# Fitting an antibody to an AlpA family phage regulatory protein

The starting design was an antibody Fv that sat against a helical, positively charged face of its target, an AlpA family phage regulatory protein.

Target: MNRNYVINERERRAITGISRSTWHRWEKAGLVPRRIQLGPRRVAWYLADINDWLEERARDTDPLTT

Starting design: VH: EVQLQQSGPELVKPGASVKISCKASGYISDDTSFNWVKQSPEKSLEWIGEMFLDEDEATYNQNFKAKATLTVDQSSSTAYMQLKSLTSEDSAVYYCAREEYSVKPEKIPAFDVWGTGTTVTVSS VL: DIQMTQSPASLSASVGATVTITCRTSENVKNIFAWYQQRQGKSPQLLVYAASKLADGVPSRFSGSGSGTQYSLKINSLQSEDVARYYCQHGYETPLTFGGGTQLEIK

Predicted starting complex, target first:
């Protein structure tokens, strides 16, 4: 997979199951991969970063995953 | 700076509905959520729900799903909350508050601007 | 839902005193935690976010601390204008919940 492939908010929600507001608060706390601001009204994430984070959570039984 | 102006006080009869408005003055990005909070006469605070300015569905506290309906008008930067089937237990001050996600390099993960409050009194 | 236990419910202290308000959470909220001040007849105002960061314009005599399930708001050199009701709040997951509040008075 191209590591520069980006996904939008809806796709990120579908993949992670975490709401927009919760993900934002976790982003500010440094708990999840940060967004990319592509434009004034365009936010995205690298899909590779999301997948890496999910793999990390699967290995790590940190309470965040509950 | 942004201010949130709410509609004025409501005195209503049991069983009625009210619709409270919350208008933002100044620039509001699409990455802004409007949150609604009930303050009881006993001064407890309860989060009712949130709605993003650029979305068409709200997220609700389960305790308020049957009571409240949240909407927004993106063109006027105004959030609305409708409360239905009012009883004396709904008498409270209702606040809107914003959380903003993308306006500055450092975003504040909190309700940094609160509305003026709307007192709802349900008569017996 | 995450339970928030705020104490004390009321507090009376002299001008110049140091006071501490505490909030315990039923689960680790990862410092996604805020404190609000509400003066009589006014809307709440943000004091502290991210457990320990002061909002703009908040006097440095206010400080937040804590982690995990224990959080505190400290007011040094208490002033008469600090008479208010104080609330803690977590933002870790929905529903967002508030502590029961602390009414601060001057003796």
């Amino acid at each position: 997979m191209n590591r520069n492939y980006v996904i939008n908010e809806r796709e990120r929600r579908a993949i992670t199951g975490i709401s927009r507001s919760t993900w934002h608060r976790w982003e500010k706390a440094g708990l999840v991969p940060r967004r990319i601001q592509l434009g004034p009204r365009r936010v995205a994430w690298y899909l590779a970063d999301i997948n890496d984070w999910l793999e990390e959570r699967a290995r790590d039984t940190d309470p965040l995953t509950t | 700076e942004v201010q949130l102006q709410q509609s004025g006080p409501e005195l209503v009869k049991p069983g009625a509905s009210v619709k409270i408005s919350c208008k933002a003055s100044g620039y509001i990005s699409d990455d802004t959520s409007f949150n609604w909070v009930k303050q009881s006469p006993e001064k407890s605070l309860e989060w009712i729900g949130e709605m993003f300015l650029d979305e068409d569905e709200a997220t609700y506290n389960q305790n308020f799903k049957a009571k409240a309906t949240l909407t927004v008008d993106q063109s006027s930067s105004t959030a609305y909350m409708q409360l239905k089937s009012l009883t004396s237990e709904d008498s409270a001050v209702y606040y809107c508050a914003r959380e903003e996600y993308s306006v500055k390099p450092e975003k504040i993960p909190a309700f940094d601007v609160w509305g003026t409050g709307t007192t709802v009194t349900v008569s017996s | 839902d995450i339970q928030m236990t705020q104490s004390p419910a009321s507090l009376s202290a002299s001008v110049g005193a140091t006071v501490t308000i505490t909030c315990r959470t039923s689960e680790n909220v990862k410092n996604i935690f805020a404190w609000y001040q509400q003066r009589q007849g006014k809307s709440p105002q943000l004091l502290v976010y991210a457990a320990s960061k002061l909002a703009d314009g908040v006097p440095s005599r206010f400080s937040g601390s804590g982690s995990g399930t224990q959080y505190s708001l400290k007011i040094n050199s208490l002033q008469s204008e600090d008479v208010a009701r104080y609330y803690c709040q977590h933002g870790y997951e929905t529903p967002l919940t508030f502590g029961g509040g602390t009414q601060l008075e001057i003796k």

None of these antibodies was made or tested, so every structure and binding outcome is a prediction. Numbering runs sequentially along each chain. Antibody residues are marked VH or VL, and unmarked residues belong to the target.

The heavy chain met the target's arginines with acids. VH D31, VH D54 and VH E55 formed salt bridges with R20, while VH E50 and VH E99 paired with R25. VH F52 rested against R20 and S21, and CDR-H3 ran past H24 and K28. The light chain covered the neighboring surface, with VL I32 against R25, W26 and A29, and VL Y92 against W26.

## 1. VH E100D and VL I32R

With VH E100D and VL I32R, computed binding went down sharply. VH E100 had only grazed H24, whereas VL I32 had fitted against R25, W26 and A29. An arginine there plausibly brought too much length and positive charge next to R25, but the variant could not be placed reliably on the target, and neither change was tried alone.

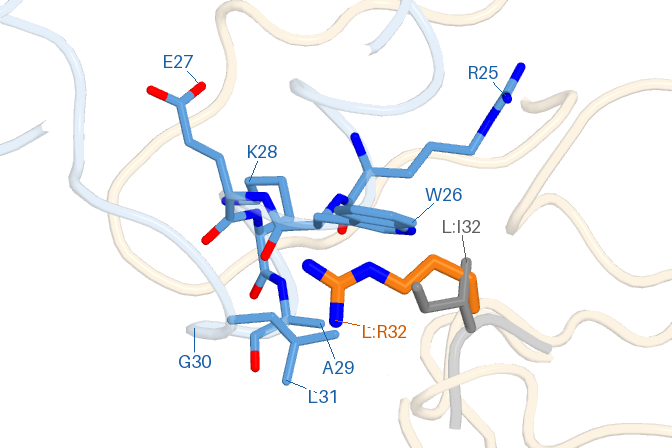
VL I32R near R25, W26 and A29, with the variant overlaid on the earlier pose (old side chain gray, new one orange, target residues blue). Each close-up shows one of several predicted models, with close polar atoms joined by dashes; only those that persist from model to model count as bonds in the text.

## 2. VH D31E and VH P109D

VH D31E with VH P109D scored about level with the starting design. The longer VH E31 kept the salt bridge to R35 but lost the one to R20. VH D109 lay against K28 as the proline had, without forming a salt bridge. Neither change was kept.

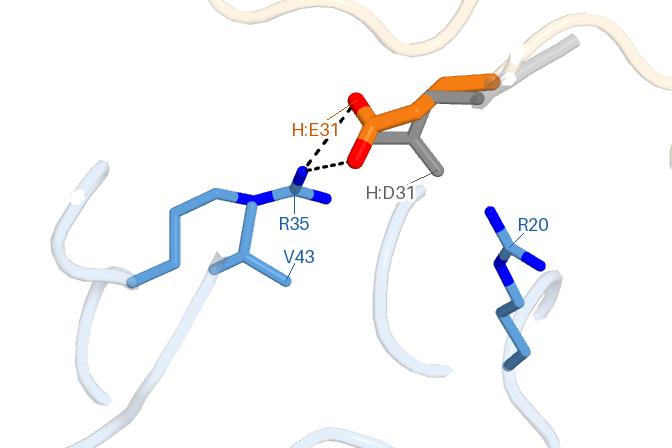
VH D31E beside R20 and R35.

## 3. VH F52E and VL Y92F

The variant carrying VH F52E and VL Y92F scored below the starting design. VH E52 gained a salt bridge to R20 but gave up the ring's contact with S21. VL F92 still held W26 but, lacking a hydroxyl, lost the hydrogen bond to the L64 backbone. Salt bridges from VH D31 to R35 and VH E55 to R13 also disappeared.

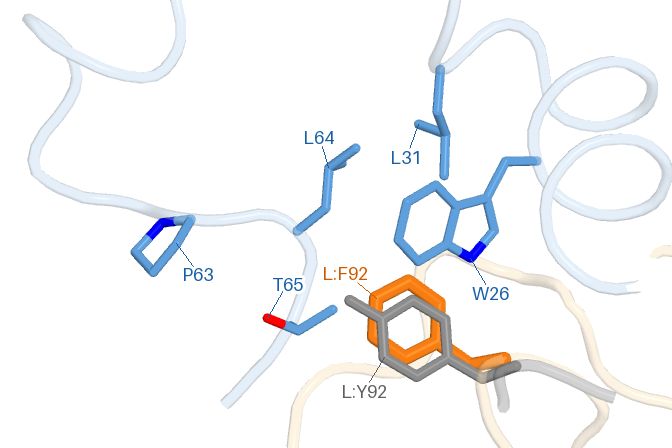
VL Y92F beside W26 and L64.

## 4. VH E57Y and VH Y101H

Computed binding went up with VH E57Y and VH Y101H, making this the best design so far. VH E57 had made no lasting contact, but the tyrosine lay against R13 and hydrogen-bonded to it. VH H101 kept the packing on H24, added a hydrogen bond to it and reached S21. Both rings combine a flat surface with polar atoms, so either may have helped. Nearby, VH S102 and VH K104 gained backbone hydrogen bonds with H24 and K28, respectively.

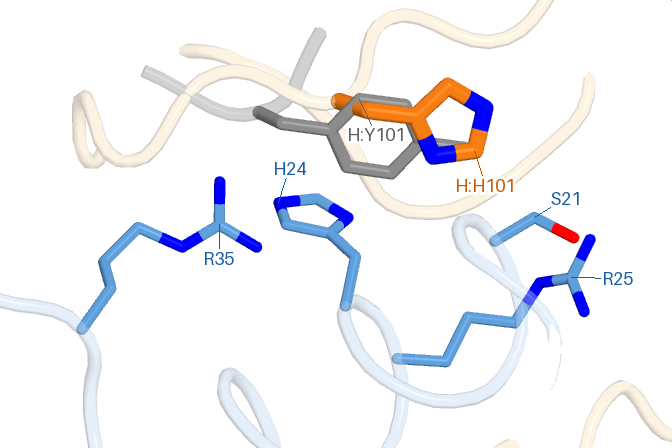
VH Y101H among S21, H24, R25 and R35.

## 5. VH F52V and VH P109K

Adding VH F52V and VH P109K to that design sent computed binding down. The small valine touched R20 but no longer S21. VH K109 scarcely met K28, where the proline had rested, and CDR-H3 lost backbone hydrogen bonds to that residue. A flexible, positive side chain may be a poor way to hold this loop beside a target lysine.

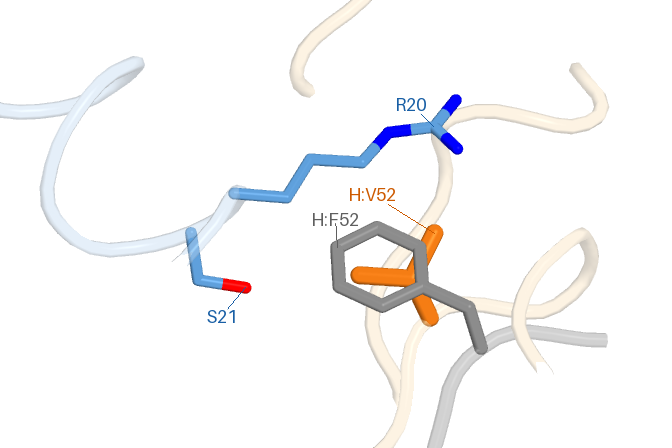
VH F52V next to R20 and S21.

## 6. VH H101Q and VH K107A

VH H101Q and VH K107A left computed binding essentially unchanged and were not carried forward. Glutamine reproduced the histidine's packing on S21 and H24 and its hydrogen bond to H24, suggesting that a ring was not essential. VH A107 kept the backbone hydrogen bond with K28, which did not need the long side chain.

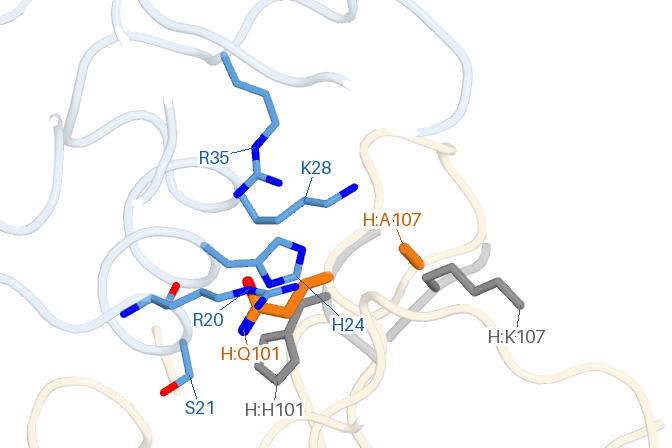
VH H101Q and VH K107A with S21, H24, K28 and R35.

## 7. VH D54A and VL K30P

Together, VH D54A and VL K30P scored below the best design so far. Alanine erased the salt bridge from VH D54 to R20, while VL P30 still touched L31. The missing charge pair is the likelier cause, although proline could also have strained CDR-L1.

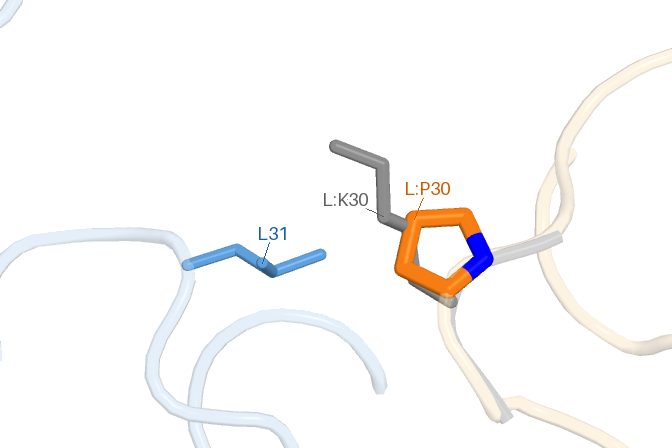
VL K30P beside L31.

## 8. VH E55L and VH E99D

VH E55L and VH E99D drove computed binding far down. The original glutamates had formed salt bridges with R20 and R25, respectively. Leucine has no charge to offer, and aspartate has a shorter reach, so both pairings may have suffered. The model gave no dependable placement in which to check this.

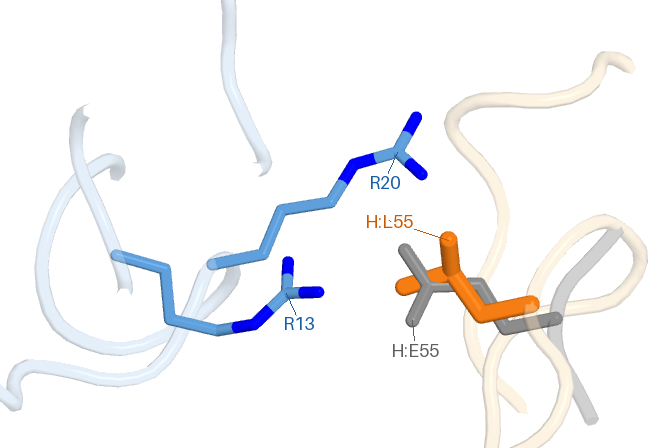
VH E55L with R13 and R20.

## 9. VH V103E and VH P105V

The variant with VH V103E and VH P105V scored above the best design so far and replaced it. VH V103 had simply leaned on R35. Glutamate added salt bridges to K28, R34 and R35, despite coming near the like-charged E27. VH V105 made a backbone hydrogen bond with K28, which the proline had hardly touched.

The loop's other contacts shifted too: VH I108 settled against K28 and A29, while VH S102 and VH K104 lost their backbone bonds to the target. The gain could reflect the new charge, the altered fit or both.

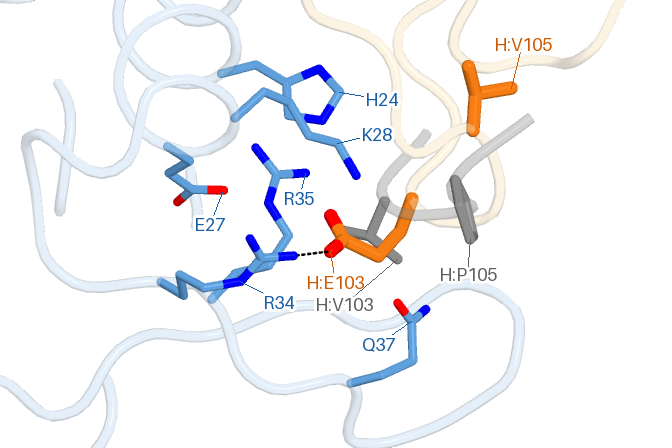
VH V103E and VH P105V near E27, K28, R34 and R35.

## 10. VH S102D and VH I108P

Computed binding held roughly steady with VH S102D and VH I108P, and neither was kept. VH S102 had been marginal, and aspartate found no stable partner. Proline gave up the isoleucine's packing on K28 and A29. A new hydrogen bond from VH K104 to the P40 backbone may have offset this and other losses along the loop.

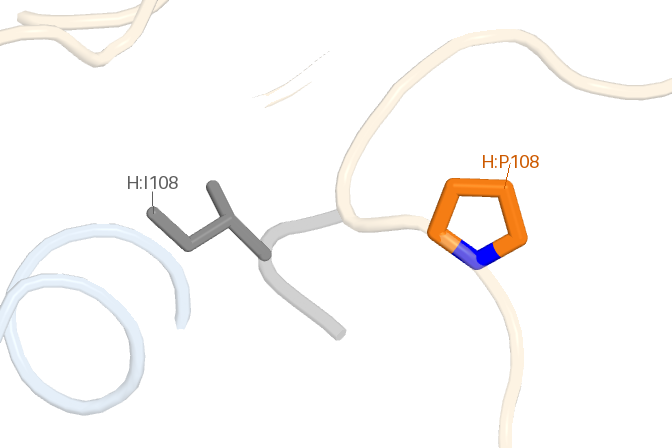
VH I108P, with the earlier binder overlaid on the new pose and no target residue close enough to draw.

## 11. VH K107E and VL G91L

With VH K107E and VL G91L, computed binding went up, and both changes were carried forward. VL L91 kept the glycine's backbone hydrogen bond with R25 and added a side chain that packed against it. Arginine has a hydrocarbon stem that can suit a nonpolar neighbor. VH E107 only brushed K28, like the lysine before it, though reversing the charge may also have helped near so positive a surface.

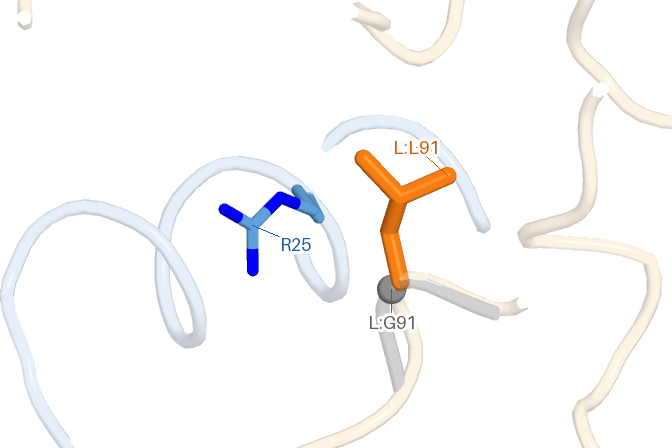
VL G91L beside R25.

## 12. VH I108V and VL V29I

VH I108V and VL V29I scored on a par with the best design so far, which stayed in place. VH V108 preserved the contacts with K28 and A29 and also touched R25. VL position 29 made no lasting contact before or after, so these conservative swaps altered little.

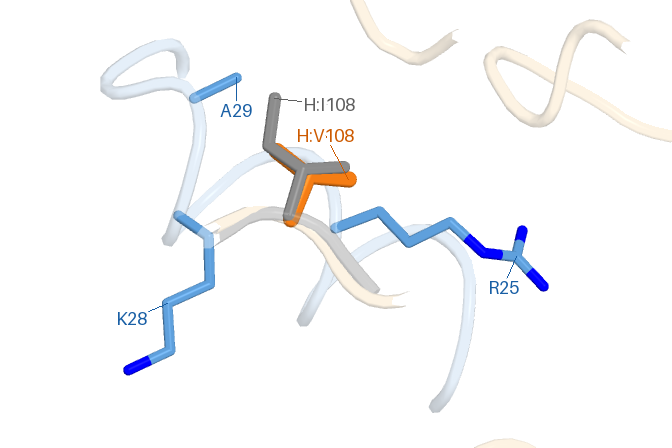
VH I108V with R25, K28 and A29.

## 13. VL L91Y and VL Y92N

Computed binding went down with VL L91Y and VL Y92N. VL Y91 retained the leucine's contacts with R25, but VL N92 traded ring packing on W26 for a hydrogen bond. VL I32 also lost touch with A29, and VL L96 with R25, hinting that the light chain fitted less snugly.

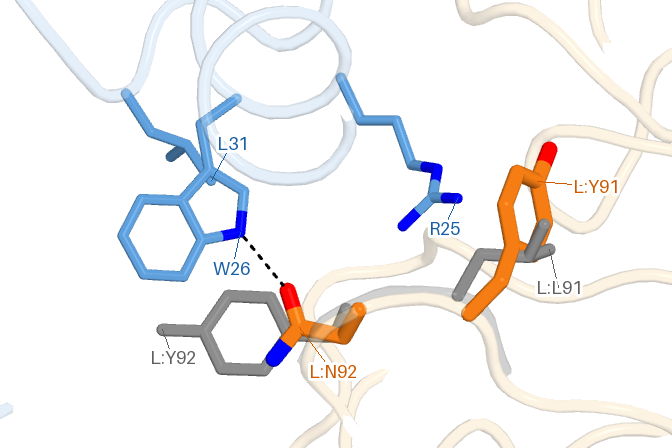
VL L91Y and VL Y92N near R25, W26 and L31.

## 14. VH F52R and VL L91F

Pairing VH F52R with VL L91F gave a variant that scored below the best design so far. VH R52 hydrogen-bonded to S21 in place of the ring's packing there and put a positive charge beside R20. VL F91 stayed against R25 but lost its backbone hydrogen bond. Repulsion at one site or extra bulk at the other could explain the drop.

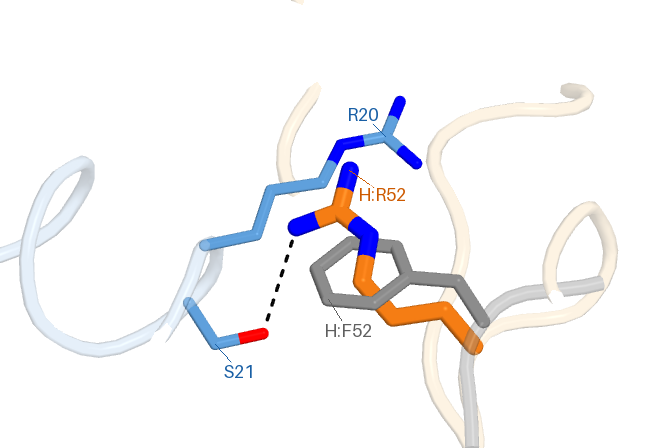
VH F52R next to R20 and S21.

## 15. VL K30N and VL Y92V

VL K30N and VL Y92V made little difference to computed binding and were not kept. VL N30 touched L31 as the lysine had. VL V92 lost the packing on W26 but retained the backbone hydrogen bond, which suggests the ring was dispensable and that its loss alone may not explain variant 13.

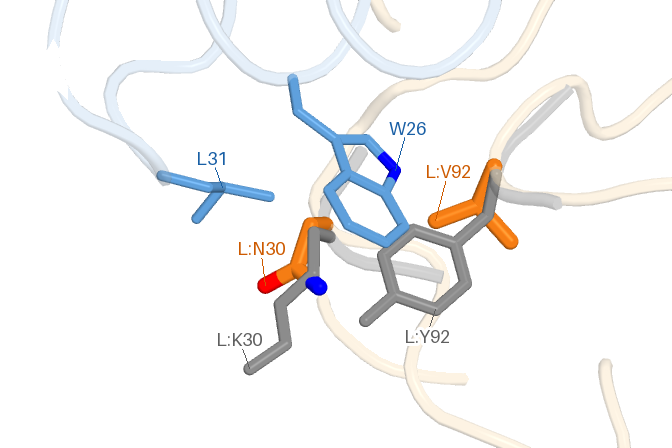
VL Y92V and VL K30N with W26 and L31.

## 16. VH S102L and VL L91R

VH S102L and VL L91R brought computed binding down. VH L102 remained at the fringe of the interface. VL R91 kept the backbone hydrogen bond with R25 but replaced the leucine's packing with a nearby like charge, the more probable source of the loss.

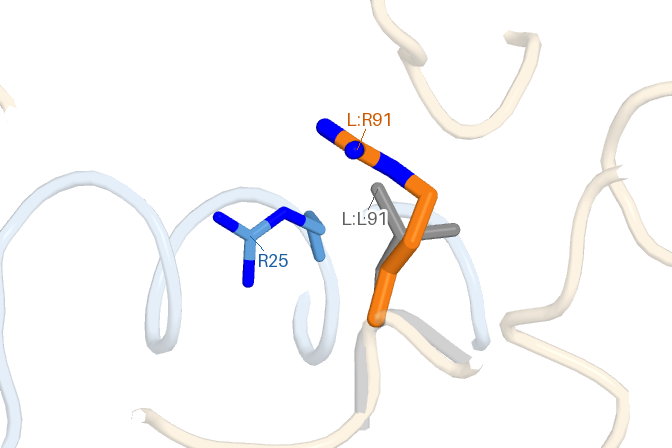
VL L91R beside R25.

## 17. VH V105Y and VH I108E

The combination of VH V105Y and VH I108E scored far below the best design so far. VH Y105 lost the backbone hydrogen bond with K28, and VH E108 gave up the packing on K28 and A29 without gaining a salt bridge. VL L91 also lost its hold on R25, so the disturbance apparently spread beyond CDR-H3.

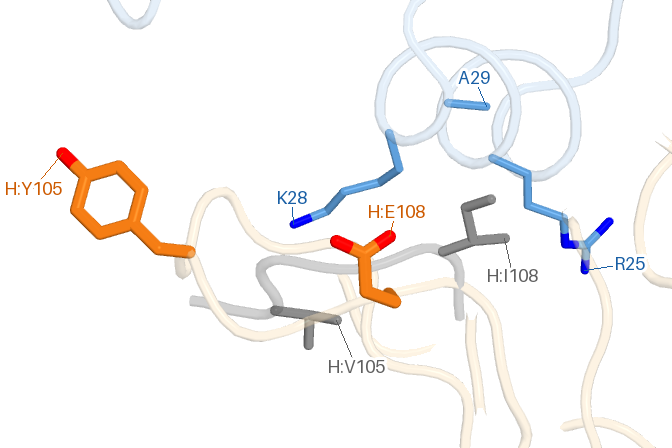
VH V105Y and VH I108E near R25, K28 and A29.

## The final design

Variant 11 was the best overall, with computed binding far above the start. It carried VH E57Y, VH Y101H, VH V103E, VH P105V, VH K107E and VL G91L.

Final design: VH: EVQLQQSGPELVKPGASVKISCKASGYISDDTSFNWVKQSPEKSLEWIGEMFLDEDYATYNQNFKAKATLTVDQSSSTAYMQLKSLTSEDSAVYYCAREEHSEKVEEIPAFDVWGTGTTVTVSS VL: DIQMTQSPASLSASVGATVTITCRTSENVKNIFAWYQQRQGKSPQLLVYAASKLADGVPSRFSGSGSGTQYSLKINSLQSEDVARYYCQHLYETPLTFGGGTQLEIK

Its interface was modelled with confidence, although the salt bridges first seen for VH E103 were not among its final contacts.

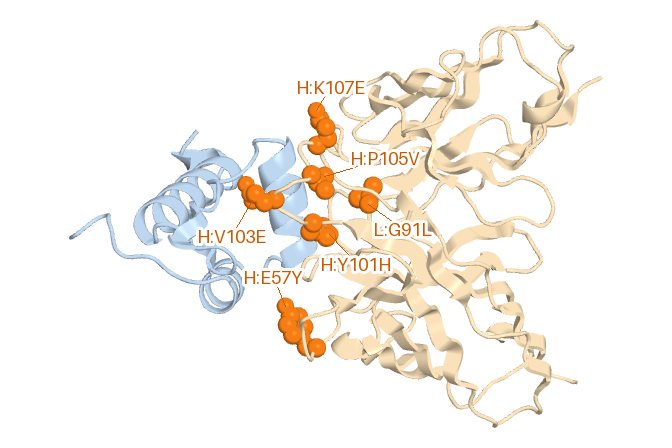
The final complex, with the target pale blue, the binder pale orange and the changed side chains as orange spheres.

## What this target wants

The predictions favor acids facing the target's arginines: VH D31, VH D54 and VH E55 at R20, and VH E99 at R25. They also favor uncharged packing alongside those pairs, from VH F52 on R20 and S21, and from VL I32, VL L91 and VL L96 around R25.

Side chains that both pack and hydrogen-bond appear to suit R13 and H24, with tyrosine at VH 57 and histidine or glutamine at VH 101. Near K28 and A29, the models favor compact nonpolar residues at VH 105 and VH 108. At VL 92, the backbone bond to W26 persisted through every side chain tried.

The predictions argue against placing positive charges beside R20, R25 or K28, removing or shortening the salt-bridging acids, replacing VH F52, or putting an aromatic ring at VL 91. Because changes came in pairs, each of these is an inference. Extra acid was not automatically helpful either: on this positive surface, the predictions favor charge pairing that leaves the packing intact.